# Fitting an antibody to the strands and loops of glutaredoxin 1

The surface of glutaredoxin 1 covered by this antibody Fv combined a largely hydrophobic patch of beta strands with neighbouring helices, polar loops and the start of the protein chain. All structures and binding effects described here were predicted by computation, and none was measured in a laboratory.

Target sequence: MLIAIFGRPNCPYCDKAKALAEELTSQGHSYIYKDIQKENISKAELARICDKPVETVPQIFVNGQHIGGYTEMEAKFKS

Starting binder: VH: QVQLVQSGAEVKKPGASVKVSCKAFGYKFTRSIIHWVRQAPGQGLEWVGWIYPLIDATKYAQKFQGRVTMTRDTSISTAYMELSRLRSDDTAVYYCARNSTTILHPFLAVWGQGTMVTVSS VL: DIQMTQSPSSVSASVGDRVTIACRASQDISNYLNWYQQRPGKAPQLLIYAASTLQSGVPSRFSGSGSGTDFTLTINSLQPEDFATYYCQQNFDMTYTFGGGTKLEIK

Co-folded model of the target and the binder:
């Protein structure tokens, strides 16, 4: 399973998403973190990537599927 | 509906390179990981690697590190696999395959028709 | 890369037989194992994912079992269309390693 996280610095939910993804990689899964500030990804570009309006980070993809933010990630992987 | 269409058969000499294309139809190209799998005549399936078109990330089987490059062009929904320094044991059918949308237990859901690559002197 | 060892490499059987195919991983892969059927000249088709979950449209005579390192595909009451090659494939760590295959031939 490959997890892609779009996030930014000074983002507590982005930090939580990274921590959960790191826990999952210890079980053999993989993750990639994209810093939207470092990569110059605008809000409009992030919305195009997600194929819908999004107002927040993190935005999380699993095997290419957009699953939402940290709340949705937590619900899928901690239950 | 969902379909992967590959480029035609290729005949190459040892030492050359080959680039196989895989055009996606019927889904958002960036939404799925594309895998490449090969099969030599009379032999089993061998995973070559994958590309994640959304972020242009790749992973290759250790055997192919340094010889394979996977790329994509999102404007035409096409993935590519290039294999360099070809040798006779690279003769195989090369498939592209799309990952399933299943979150926890993905599988290779949709396969291209395959591209025969023959390496002979 | 995780090694997948599949046995036997071939089996001869008759219509109506029960056939079992074994797959062993070089490390614990939990239930991250898929089974594919490949008919001659065709691309592989999924039979089972997550070790034991039948894909939609797959006949109930196919079943999968196991977890960790040892897995089994079972075909109960073999049918003429089941003569094909079967592959296990792990997806534990995003390296999609296949077993060597098992060719099921008509006796």
């Amino acid at each position: 399973m490959l997890i892609a996280i779009f996030g930014r610095p000074n983002c507590p939910y982005c930090d939580k998403a990274k921590a959960l993804a790191e826990e999952l990689t210890s079980q053999g899964h993989s993750y990639i973190y994209k810093d939207i500030q470092k990569e110059n990804i605008s809000k409009a570009e992030l919305a195009r990537i997600c194929d819908k309006p999004v107002e927040t980070v993190p935005q999380i993809f699993v095997n290419g599927q957009h699953i939402g933010g940290y709340t949705e990630m937590e619900a899928k992987f901690k239950s | 509906q969902v379909q992967l269409v590959q480029s035609g058969a290729e005949v190459k000499k040892p030492g050359a390179s080959v680039k196989v294309s895989c055009k996606a139809f019927g889904y958002k190209f960036t939404r799925s990981i594309i895998h490449w799998v090969r099969q030599a005549p009379g032999q089993g399936l061998e995973w070559v690697g994958w590309i994640y078109p959304l972020i242009d990330a790749t992973k290759y089987a250790q055997k192919f590190q340094g010889r394979v490059t996977m790329t994509r062009d999102t404007s035409i929904s096409t993935a590519y696999m290039e294999l360099s320094r070809l040798r006779s044991d690279d003769t195989a059918v090369y498939y592209c395959a799309r990952n399933s949308t299943t979150i926890l237990h993905p599988f290779l859901a949709v396969w291209g028709q395959g591209t025969m690559v023959t390496v002979s002197s | 890369d995780i090694q997948m060892t599949q046995s036997p490499s071939s089996v001869s059987a008759s219509v109506g037989d029960r056939v079992t195919i074994a797959c062993r991983a070089s490390q614990d892969i939990s239930n991250y194992l898929n089974w594919y059927q490949q008919r001659p000249g065709k691309a592989p088709q999924l039979l089972i994912y997550a070790a034991s979950t039948l894909q939609s449209g797959v006949p109930s005579r196919f079943s999968g079992s196991g977890s960790g390192t040892d897995f089994t595909l079972t075909i109960n009451s073999l049918q003429p269309e089941d003569f094909a090659t079967y592959y296990c494939q792990q997806n534990f760590d995003m390296t999609y390693t296949f077993g060597g295959g098992t060719k099921l031939e008509i006796k």

The prefixes H: and L: mark the binder's heavy and light chains, each numbered sequentially, and unprefixed residues belong to the target.

## The rim of the strand patch

In the first candidate, the binder with H:isoleucine 33 to aspartate and H:tryptophan 50 to tyrosine was expected to bind far less avidly than the starting design. Both original residues had rested against Leu2, and H:Ile33 also met Asn63. The variant could not be placed reliably on the target. A charge beside a leucine and a smaller aromatic ring could each have weakened this hydrophobic contact, and neither edit was kept.

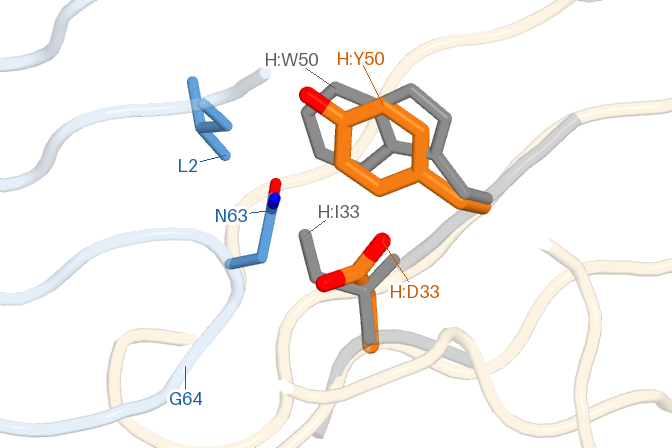
H:isoleucine 33 to aspartate and H:tryptophan 50 to tyrosine are overlaid on the earlier pose, with old side chains gray, new ones orange and target Leu2, Asn63 and Gly64 blue. These views use one predicted model apiece and draw its polar contacts as dashes; the text counts only contacts that most of the models share.

Judged against the starting design, H:proline 106 to aspartate with L:aspartate 93 to asparagine conferred improved predicted binding. Both original residues, in CDR-H3 and CDR-L3 respectively, had only grazed the target. H:Asp106 now hydrogen-bonded to Asn63 and the Met1 backbone, while L:Asn93 formed backbone-mediated hydrogen bonds with Gly28, His29 and Ser30.

Aspartate offers acceptors that proline lacks, and asparagine can donate to backbone carbonyls, so either edit may have helped. Although H:Ile103 lost its hydrogen bond to Asn63, this candidate became the best design so far.

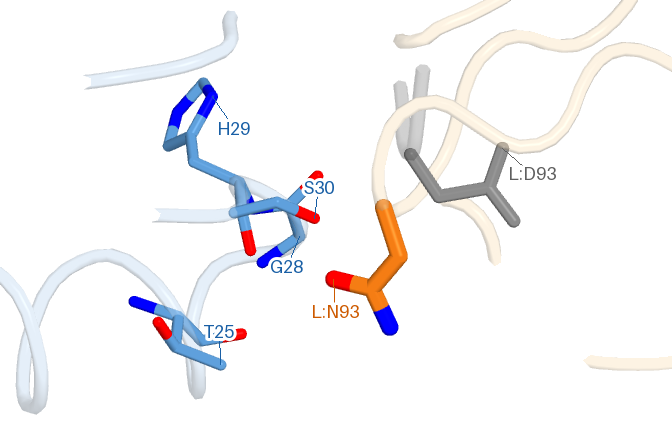
L:aspartate 93 to asparagine is shown beside target Thr25, Gly28, His29 and Ser30.

Engineered into the best design so far, L:tyrosine 32 to leucine and L:methionine 94 to leucine roughly preserved modelled binding. In CDR-L1, L:Leu32 kept contact with Gly28 but gave up the tyrosine's packing and hydrogen bonds with Gln27 and His29. L:Leu94 retained Leu2 but lost Met1. These losses did not explain the unchanged outcome, and the pair was set aside.

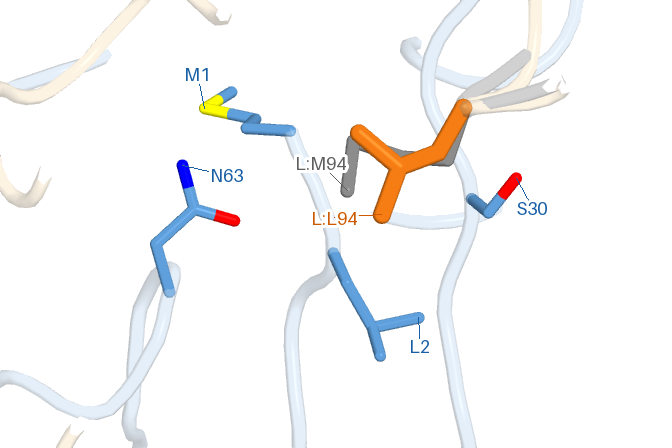
L:methionine 94 to leucine is shown with target Met1, Leu2, Ser30 and Asn63.

## The heavy chain's hydrophobic contacts

For the candidate with H:leucine 54 to tyrosine and H:isoleucine 55 to tyrosine, the computed verdict was strongly detrimental. In CDR-H2, H:Leu54 had nestled against Ile49 and Phe61, and H:Ile55 against Phe6, Ile32 and Lys34. No dependable complex emerged, perhaps because the larger, hydroxyl-bearing rings fitted this patch poorly. Both edits were dropped.

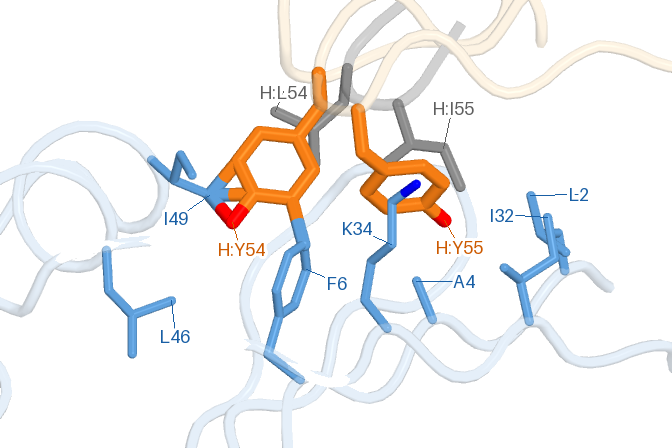
H:leucine 54 to tyrosine and H:isoleucine 55 to tyrosine appear near target Phe6, Ile32, Lys34 and Ile49.

The binder with H:leucine 54 to isoleucine and H:leucine 104 to tryptophan was predicted to bind much less avidly than the best design so far. H:Leu104, in CDR-H3, had lain against Met1 and Phe77, but the variant's placement was uncertain. Both edits kept hydrophobic character, which suggested a problem of shape, from altered branching or added bulk. The leucines stayed.

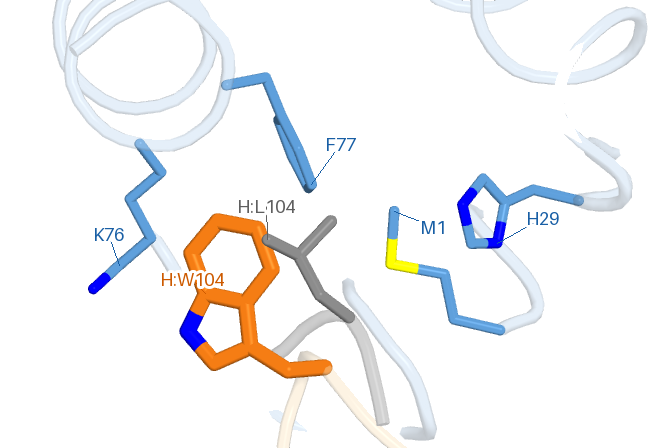
H:leucine 104 to tryptophan is drawn with target Met1, His29, Lys76 and Phe77.

## The target loop around Gly28

Compared with the best design so far, H:serine 32 to alanine with L:tyrosine 32 to phenylalanine conferred greatly improved predicted binding. H:Ala32, like the serine, only brushed Asn63 and Gly64. L:Phe32 lost the tyrosine's hydrogen bonds but kept its ring against Gln27, Gly28 and His29, and L:Asn93 gained a hydrogen bond to the Thr25 backbone. Each edit removed a hydroxyl, possibly lowering the cost of shedding water, though their contributions could not be separated. Both were carried forward.

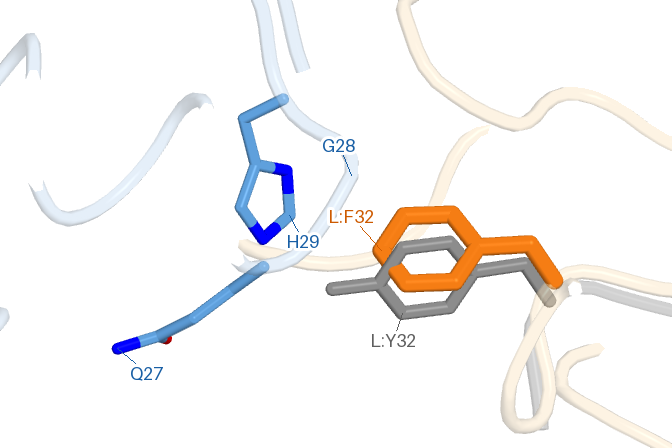
L:tyrosine 32 to phenylalanine is shown beside target Gln27, Gly28 and His29.

Introduced into this new best design, L:asparagine 93 to glutamate sharply loosened modelled binding. The asparagine had hydrogen-bonded along the target loop from Thr25 to Ser30, whereas the glutamate variant found no convincing position. A longer, negatively charged side chain unable to donate hydrogen bonds probably suited the loop's carbonyls poorly. Asparagine was retained.

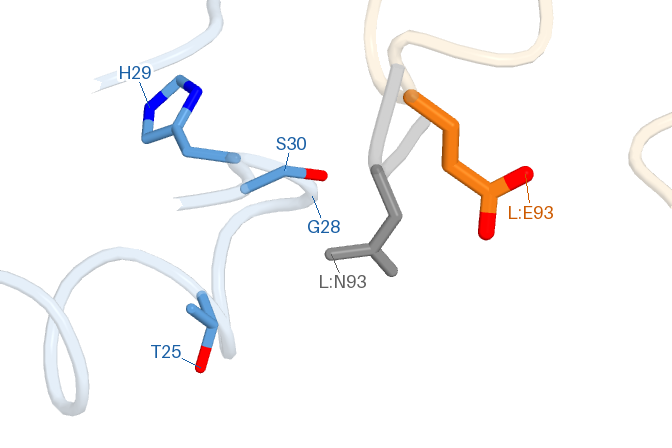
L:asparagine 93 to glutamate appears with target Thr25, Gly28, His29 and Ser30.

The candidate combining H:serine 100 to aspartate with L:phenylalanine 92 to tyrosine was computed to be markedly detrimental. H:Ser100 had skimmed Asn63, and the aspartate held no lasting contact. L:Tyr92 kept Gly28 but lost Gln27. Elsewhere, H:Arg31 and L:Asn93 lost their hydrogen bonds to the backbones of Ile49 and Thr25, respectively. The added polar groups may have unsettled the wider interface, and both edits were discarded.

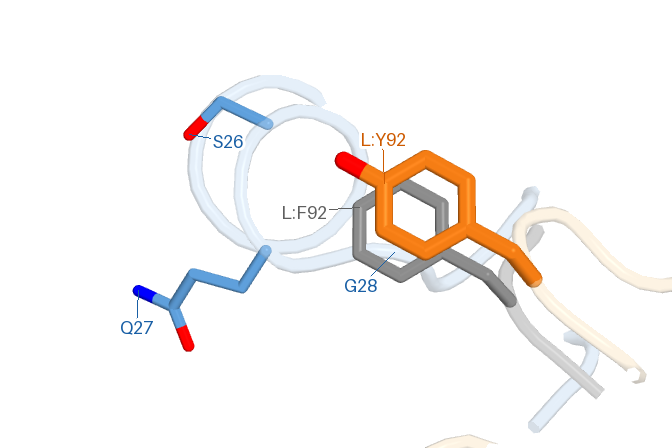
L:phenylalanine 92 to tyrosine is drawn beside target Ser26, Gln27 and Gly28.

## The charged edge at Asp51

The binder with H:arginine 31 to lysine and H:isoleucine 55 to histidine was expected to bind far less avidly than the best design so far. From CDR-H1, H:Arg31 had formed a salt bridge with Asp51, touched Gly64 and hydrogen-bonded with Ile49 and Gln65. The variant gave no trustworthy complex. Lysine kept the charge without arginine's broad array of donors, and histidine brought polarity to a hydrophobic contact. Either could have been responsible, and neither was kept.

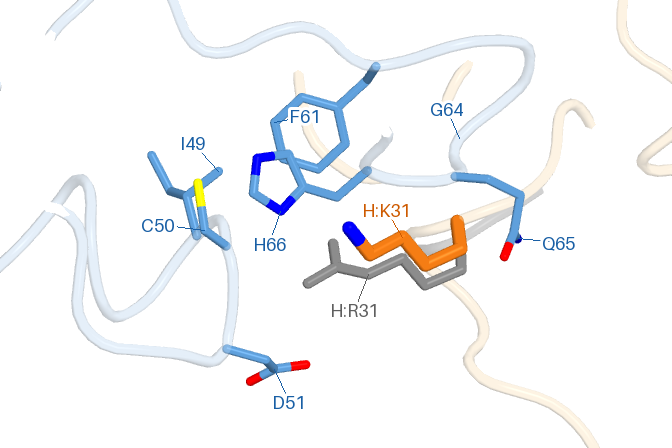
H:arginine 31 to lysine is overlaid on the earlier pose near target Ile49, Asp51, Gly64 and Gln65.

Judged against the best design so far, H:arginine 31 to tyrosine with H:alanine 57 to threonine conferred diminished predicted binding. H:Thr57, in CDR-H2, packed against Ile32, which alanine had scarcely reached. H:Tyr31, however, made only glancing contacts. Losing the salt bridge and hydrogen bonds plausibly outweighed the new packing, and the pair was dropped.

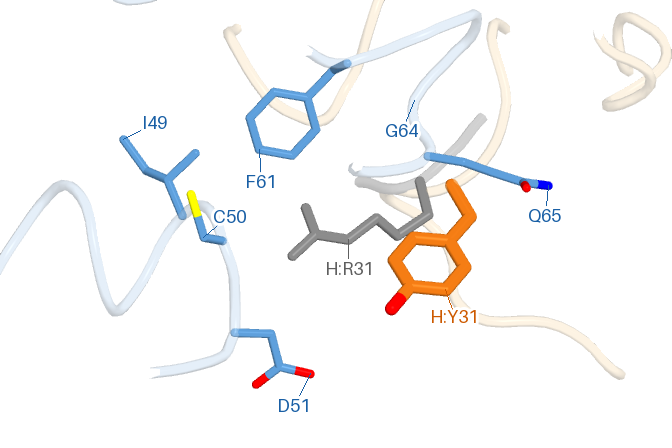
H:arginine 31 to tyrosine is shown with target Ile49, Asp51, Gly64 and Gln65.

## The amino terminus and adjoining strands

Engineered alone into the best design so far, L:methionine 94 to leucine loosened predicted binding. The flexible methionine had spanned Met1, Leu2 and Ser30, whereas the shorter, branched leucine reached only Leu2. Methionine therefore stayed. In the earlier pairing, L:Leu32 may have offset this cost, although the background also differed.

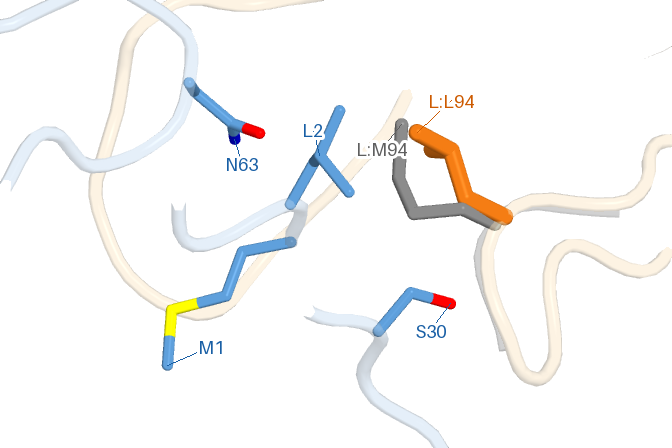
L:methionine 94 to leucine appears beside target Met1, Leu2, Ser30 and Asn63.

For H:alanine 57 to tyrosine with H:aspartate 106 to phenylalanine, the computed verdict was severely detrimental. No reliable binding arrangement was found. A phenylalanine side chain could not reproduce the aspartate's hydrogen bonds to Met1 and Asn63, and tyrosine may have crowded Ile32. Neither edit was adopted.

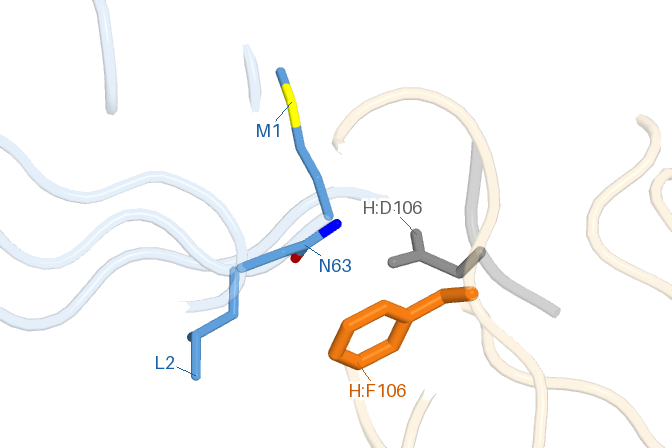
H:aspartate 106 to phenylalanine is drawn with target Met1, Leu2 and Asn63.

The binder with H:isoleucine 55 to tryptophan and H:alanine 57 to valine was predicted to bind less avidly than the best design so far. Tryptophan kept the isoleucine's partners and added Ala4, Ile5 and Tyr33, while H:Val57 still only grazed Ile32. Nearby, H:Tyr52 gained contact with Ile32 but lost its hydrogen bond to Gly64. The broader packing did not account for the decline, though the bulk may have displaced CDR-H2. The pair was left behind.

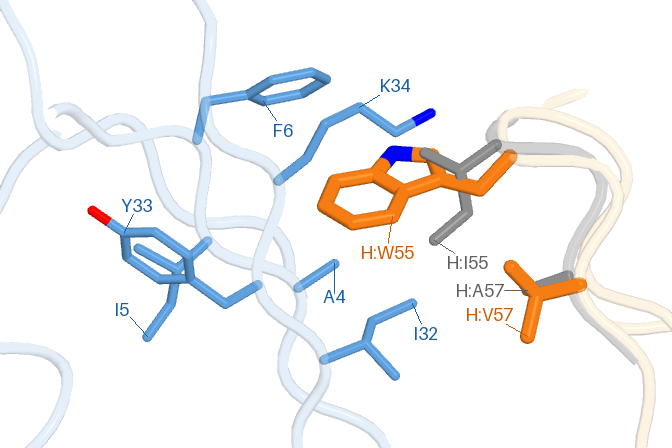
H:isoleucine 55 to tryptophan and H:alanine 57 to valine appear with target Ala4, Ile5, Phe6, Ile32, Tyr33 and Lys34.

Set against the best design so far, L:threonine 95 to isoleucine conferred improved modelled binding. Neither residue made persistent contact with the target, so the contacts offered no explanation. An indirect effect on CDR-L3, which also carried L:Asn93 and L:Met94, was possible. The edit was carried forward.

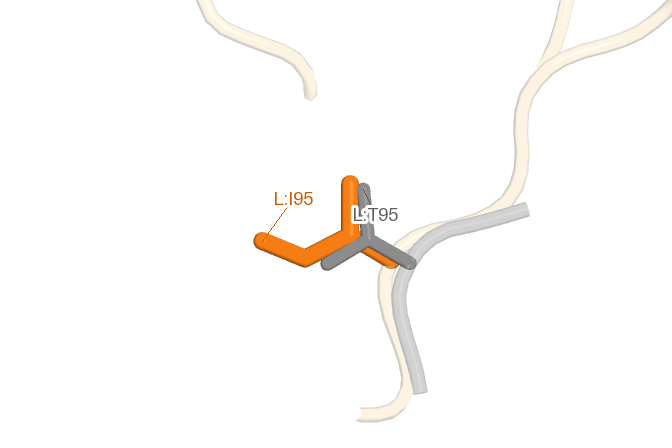
L:threonine 95 to isoleucine is shown with no target residue near enough to draw.

Built into that design, H:tyrosine 52 to leucine and L:tyrosine 96 to phenylalanine tightened predicted binding. H:Leu52 kept Leu2 but gave up Ala4 and Gly64, including the hydrogen bond, while H:Ile33 regained contact with Asn63. Neither L:Tyr96 nor L:Phe96 steadily touched the target. The contacts did not clearly explain the gain or assign it to either edit, and both were kept.

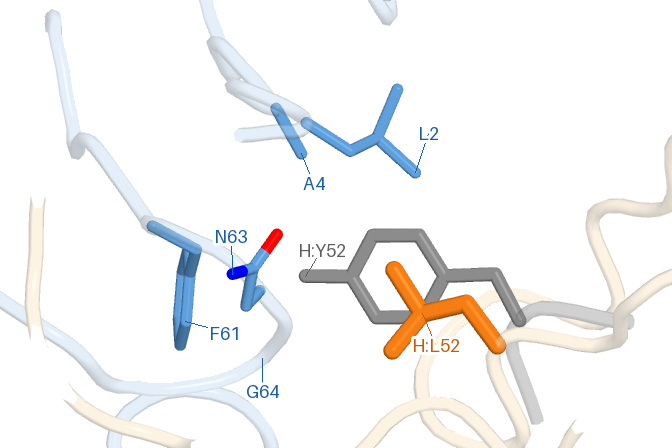
H:tyrosine 52 to leucine is drawn with target Leu2, Ala4, Phe61, Asn63 and Gly64.

## The whole interface

This last candidate was the best overall, with a confidently modelled interface and far better predicted binding than the start. It had acquired H:Ala32, H:Leu52, H:Asp106, L:Phe32, L:Asn93, L:Ile95 and L:Phe96.

Final binder: VH: QVQLVQSGAEVKKPGASVKVSCKAFGYKFTRAIIHWVRQAPGQGLEWVGWILPLIDATKYAQKFQGRVTMTRDTSISTAYMELSRLRSDDTAVYYCARNSTTILHDFLAVWGQGTMVTVSS VL: DIQMTQSPSSVSASVGDRVTIACRASQDISNFLNWYQQRPGKAPQLLIYAASTLQSGVPSRFSGSGSGTDFTLTINSLQPEDFATYYCQQNFNMIFTFGGGTKLEIK

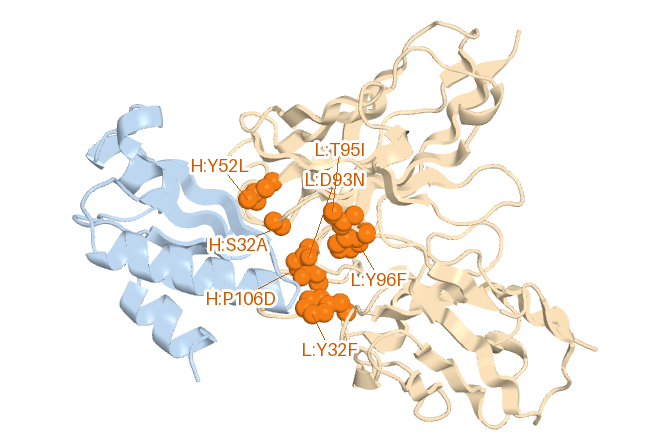
The whole final complex shows the target in pale blue and the binder in pale orange, with side chains that differ from the start as orange spheres.

The predictions favored a hydrophobic centre: H:Ile33, H:Trp50, H:Leu52 and the flexible L:Met94 around Leu2, medium-sized aliphatic residues at H:54 and H:55, and H:Ile103 and H:Leu104 against Phe77. Around it, they favored specific polar partners, namely arginine at H:31 near Ile49, H:Lys28 paired with Asp51, an acceptor at H:106 and an amide at L:93. Phenylalanines at L:32 and L:92 covered the Gly28 loop.

The clearest substitutions to avoid, each tested alone, were glutamate at L:93 and leucine at L:94. Less certainly, because the edits came in pairs, the predictions also disfavored aromatic rings at H:55, a charge at H:33 and replacement of H:Arg31 or H:Asp106.